User: How can a small helical binder grip a surface of glycines, threonines and other short side chains, with acidic residues around its rim? The target is a DUF3060 domain-containing protein from Devosiaceae.

Target sequence: MRYLLPLAVLLALPMAAHAQTADAPAEDEVVIEGIGLSQNIPCEGRDIGIYGSGNKIDLTGTCGNVVVHGDSHQVSIEKAKALTLSGADHTVSSANIADLSVQTTGHVVTATLDGNGAPAKVQVNGAEQTLNLTLASETSIDIAGTDQVVNWSLADGVAEPKIEIGGIDNAVNRIP

Starting 65-residue binder: MKYKISEYMKKKFLEVLKKFVKKLKKRGLDPSEVEKVIEDSENGKHTSQEAINEVFPNIKKKYKV

Advisor: It has to balance close packing with hydrogen bonds and charge pairing. All structures and binding outcomes here are computed, not measured. Each round makes swaps in the binder's parent sequence, the best so far.

User: K60, in helix 3, pairs with target D142 and E164 and packs against A144 and G166. Does K60F reduce binding?

Advisor: No, predicted binding holds. The ring lies on target G126 and G145, perhaps repaying the lost salt bridges.

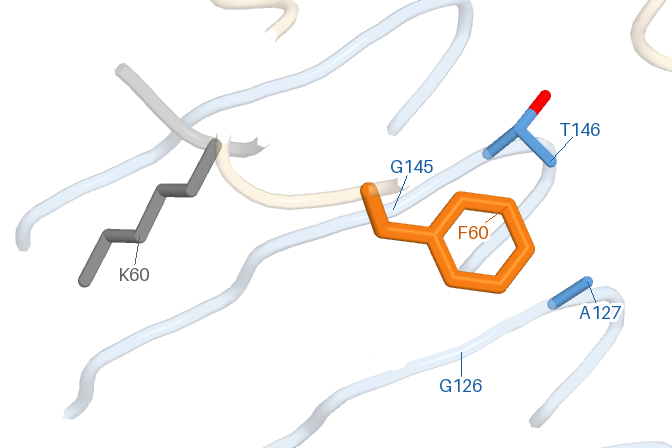
K60F near target G126 and G145, with the old binder overlaid on the new pose; close-ups show old side chains gray, new ones orange and target residues blue. Dashes in these pictures mark polar contacts in a single prediction; a bond that most other predictions lack is treated as absent in the text.

User: F13, in helix 1, covers target G87, T104 and T105; F56, in helix 3, covers G126, A127, G145 and T146. Which way does F13N+F56M move binding?

Advisor: Downward, in the prediction. N13 hydrogen-bonds to target T105, while M56 keeps only the glycines. Losing broad aromatic cover probably hurts, though either swap could be responsible.

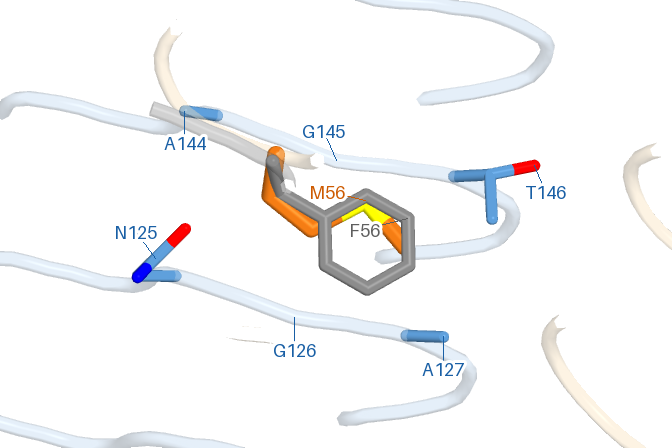
F56M beside target G126, A127, G145 and T146.

User: M1 grazes target Y51. Is M1Y tighter, looser or the same?

Advisor: The same, as modelled. Y1 packs against target Y51 and hydrogen-bonds to E33, but contacts from a likely mobile terminus may be worth little.

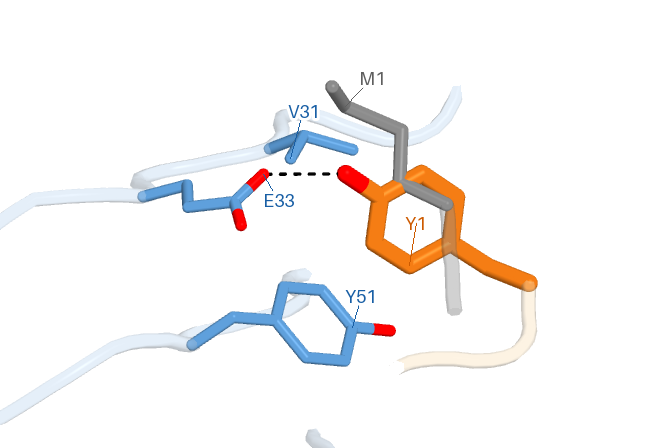
M1Y with target V31, E33 and Y51.

User: L24 in helix 1 and L29 in a loop both brush target I168. Does L24R+L29A make the association less stable?

Advisor: Yes, it is predicted to be less stable. Neither replacement keeps steady contact, and distant hydrogen bonds from binder Q49 and N53 disappear. The leucines may support the binder's own fold.

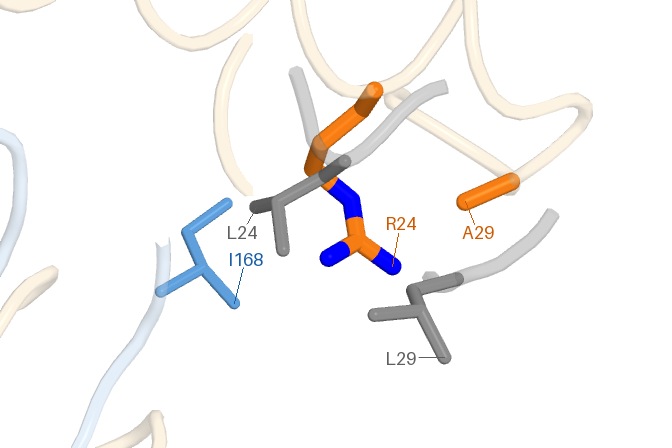
L24R+L29A near target I168.

User: F20, in helix 1, rests on target T146 and I168, and terminal V65 skims G167. Should F20K+V65P leave binding intact?

Advisor: Expect a change for the worse. K20 gains salt bridges to target D147 and D169, but P65 loses contact and binder F13 loses some packing. Charge may be a poor substitute for the ring, though proline could also be responsible.

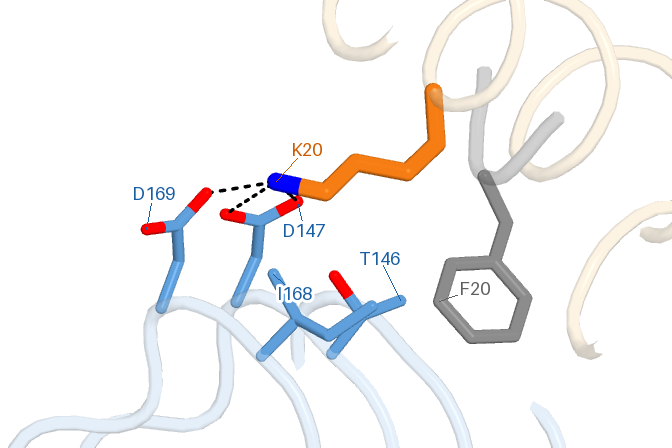
F20K among target T146, D147, I168 and D169.

User: K12, in helix 1, pairs with target D89 and touches T105. What would K12M do?

Advisor: Probably nothing to predicted strength. The pose shifts and M12 packs against target T104, so new packing may offset the lost charge pair.

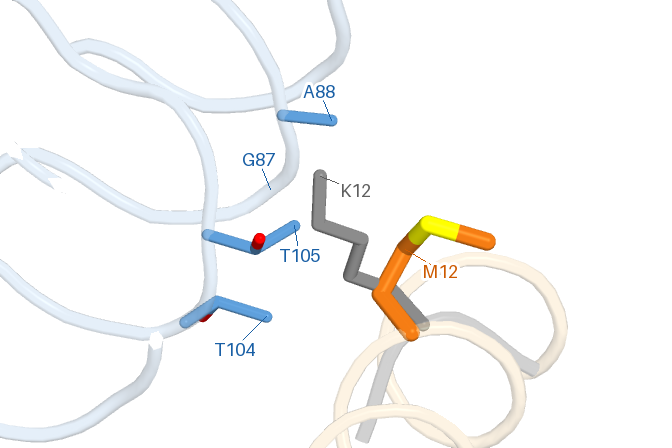
K12M near target T104 and T105, with the old binder overlaid on the new pose.

User: Q49, in helix 3, hydrogen-bonds to target S86 and the G87 backbone. Does Q49G reduce binding?

Advisor: No, modelled binding holds. G49 only grazes target T104, while binder I52 settles against it. Those hydrogen bonds seem dispensable.

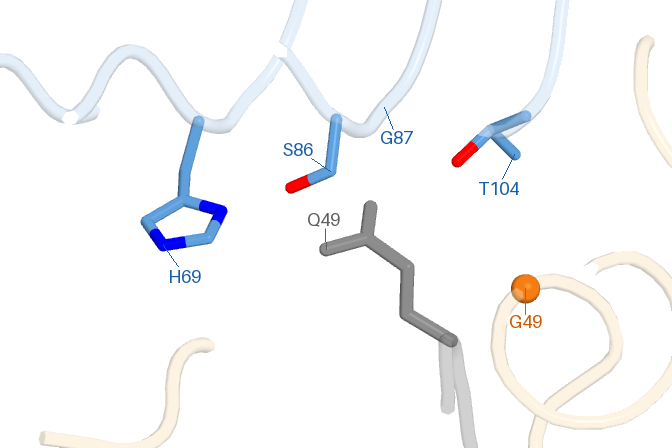
Q49G near target S86, G87 and T104.

User: L29 brushes target I168, and loop residue Y63 bonds backbone to backbone with G167. Which direction for L29V+Y63R?

Advisor: No change is predicted. V29 loses contact, R63 merely skims target I165, and binder K60 leaves E164. The contacts don't explain why this is tolerated.

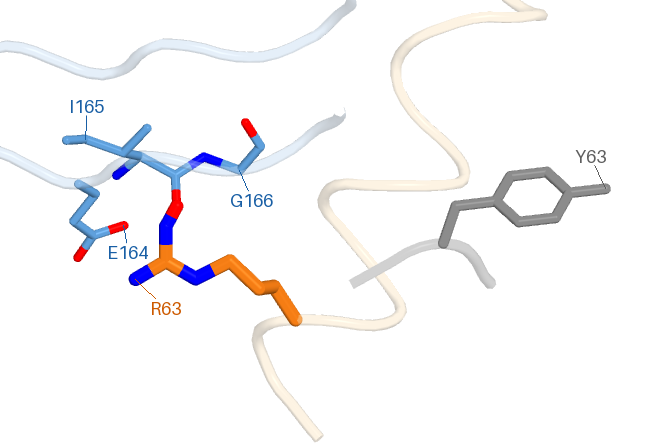
Y63R near target E164, I165 and G166, with the old binder overlaid on the new pose.

User: In helix 1, M9 sits on target G70, while R27 packs against I168 and pairs with D169. Your verdict on M9K+R27G?

Advisor: Far looser in the prediction, with no reliable bound arrangement. Lysine may put charge where packing is needed, and glycine removes a side chain and may fray the helix. Their effects can't be separated.

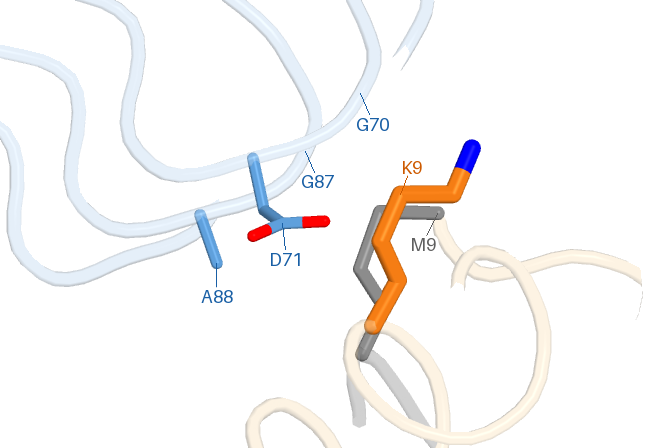
M9K near target G70, D71, G87 and A88.

User: Does R27H, at that same contact with target I168 and D169, destabilize the association?

Advisor: No, computed stability is about the same. H27 still touches target I168, suggesting the salt bridge is optional while packing remains.

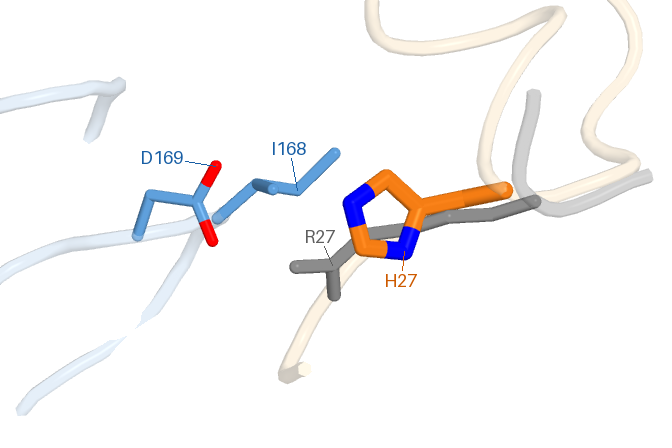
R27H beside target I168 and D169.

User: V16, in helix 1, touches target T105. Does V16I preserve binding or change it?

Advisor: It should leave it intact. The longer side chain also reaches target A127 and E128, so there seems to be room, but little reward for filling it.

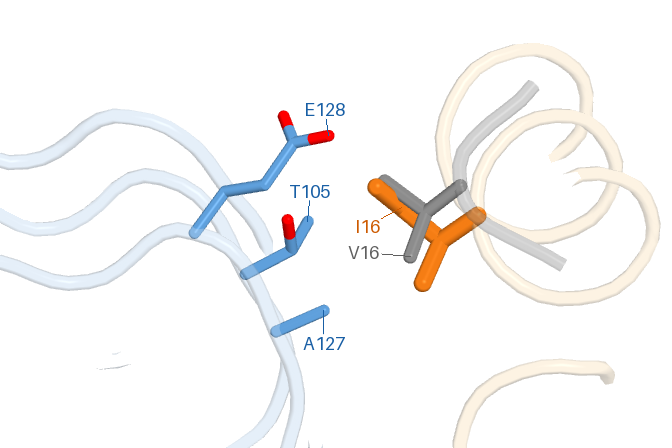
V16I with target T105, A127 and E128.

User: P57, in helix 3, packs against target N125. What do you expect from P57Y?

Advisor: Probably stronger binding. Y57 keeps that packing, adds target A144 and makes a backbone hydrogen bond to N125. The ring likely covers more surface, and removing proline may ease the helix. This becomes the parent sequence.

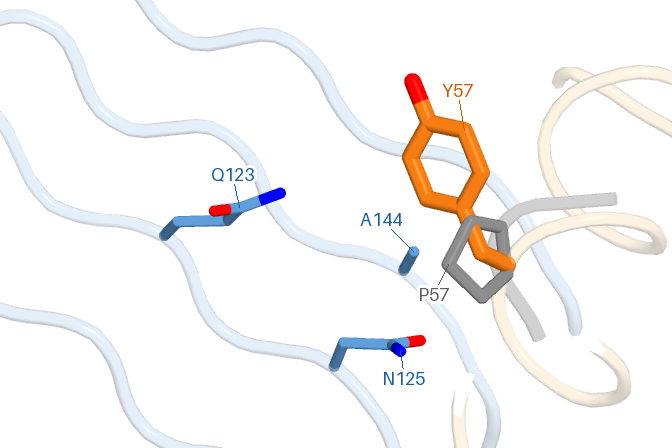
P57Y against target Q123, N125 and A144.

User: Loop residue S6 now hydrogen-bonds to target D71; N53, in helix 3, bonds to T104 and, through backbone, N125. Does S6A+N53Q reduce binding?

Advisor: Yes, a reduction is predicted. Q53 keeps both bonds and adds packing on target Q103, whereas A6 loses contact. That points tentatively to the missing hydroxyl.

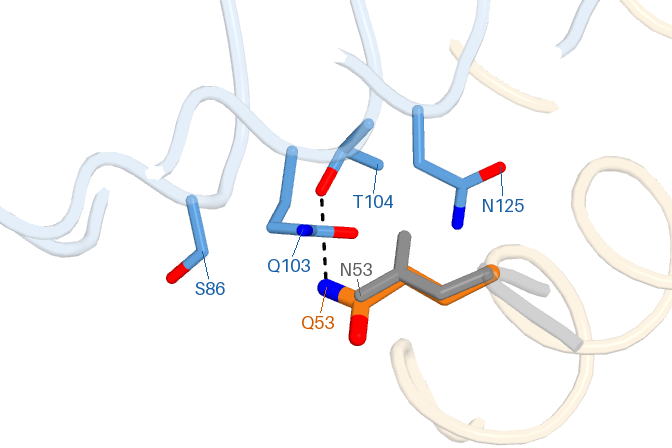
N53Q among target S86, Q103, T104 and N125.

User: Which way does N53D, at those same bonds to target T104 and N125, move binding?

Advisor: Neither way, as modelled. D53 retains both and adds a bond to the target's T104 backbone. A short hydrogen-bond acceptor seems sufficient.

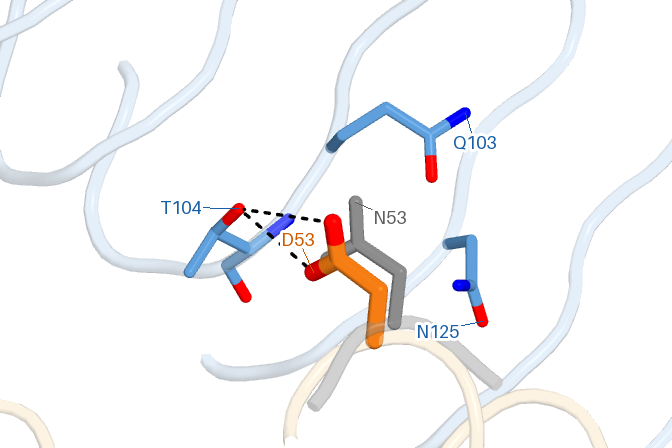
N53D with target Q103, T104 and N125.

User: S6V replaces the serine bonded to target D71. Tighter, looser or the same?

Advisor: Looser, by prediction. Like alanine, valine cannot make that bond, and both variants lose binder Y3's packing on target H69. Serine probably helps position this loop.

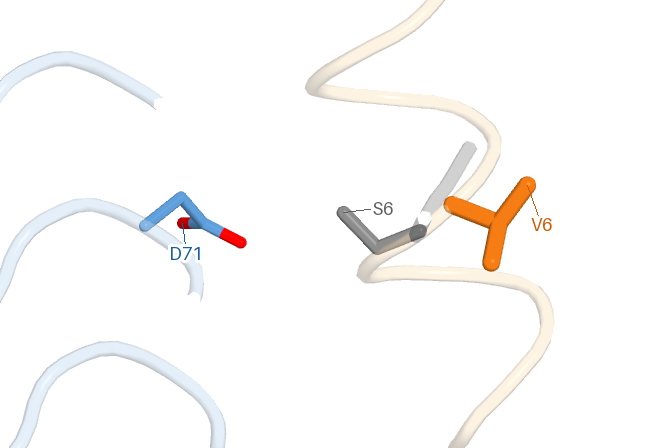
S6V near target D71.

User: E15, in helix 1, has no steady target contact; K60 still pairs with target D142 and E164. Does E15R+K60F make the association less stable?

Advisor: No, it is predicted to become far more stable, giving a new parent sequence. F60 covers target G126, A144, G145 and T146 and bonds backbone to backbone with G167. R15 makes no steady contact but may suit the acidic target electrostatically. K60F alone was neutral earlier, so the gain could reflect R15, cooperation with Y57, or both. S6's bond to target D71 disappears, so it is apparently not essential.

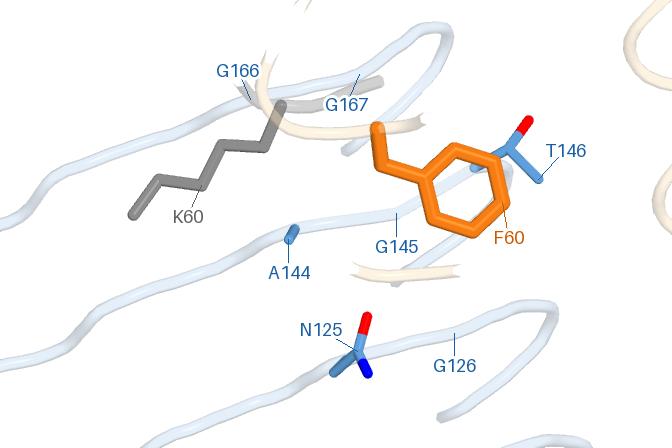
K60F over target G126, A144, G145, T146 and G167.

User: Y57 now touches target N125 and A144 and hydrogen-bonds to D142; K61, also in helix 3, pairs with D142 and touches A144. Should Y57E+K61R leave binding intact?

Advisor: Expect it to worsen. R61 preserves the lysine's contacts, but E57 keeps only the backbone bond to target N125. Losing the ring and placing an acid near target D142 is the likelier cause, though it isn't isolated.

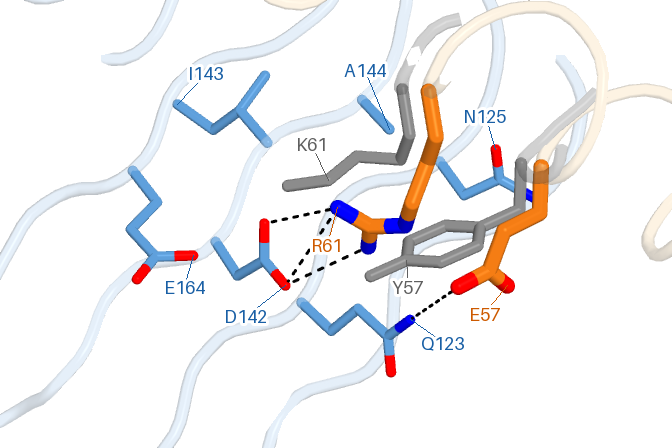
Y57E+K61R near target N125, D142 and A144.

User: Which design is best overall, and what does this target want?

Advisor: The best carries E15R+P57Y+K60F and is predicted to bind far better than the start, with a confidently modelled interface.

Final sequence: MKYKISEYMKKKFLRVLKKFVKKLKKRGLDPSEVEKVIEDSENGKHTSQEAINEVFYNIFKKYKV

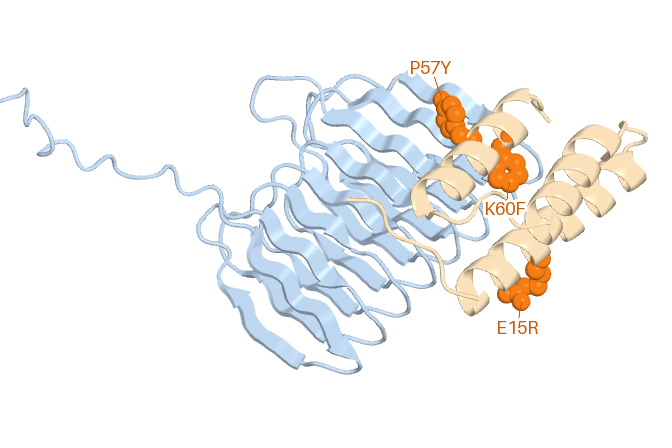
The final complex, with the target pale blue, the binder pale orange and side chains changed from the start as orange spheres.

The predictions favor aromatic side chains at binder positions 56, 57 and 60, spread across the target's small residues around N125, G126 and A144 to T146. They also favor F20 against target T146 and I168, nonpolar packing from M9, and retaining F13 and L24, although that evidence comes from paired swaps.

Polar positions suit serine at 6 and asparagine or aspartate at 53, beside target T104. Basic residues at binder 12, 19, 23, 27 and 61 complement the acidic rim, though the salt bridges from 12 and 27 appear individually replaceable. Arginine at 15 may help from a distance.

The predictions argue against nonpolar replacements for S6, an acid at 57, and exchanging the binder's hydrophobic packing residues for polar or charged ones, even when new salt bridges form.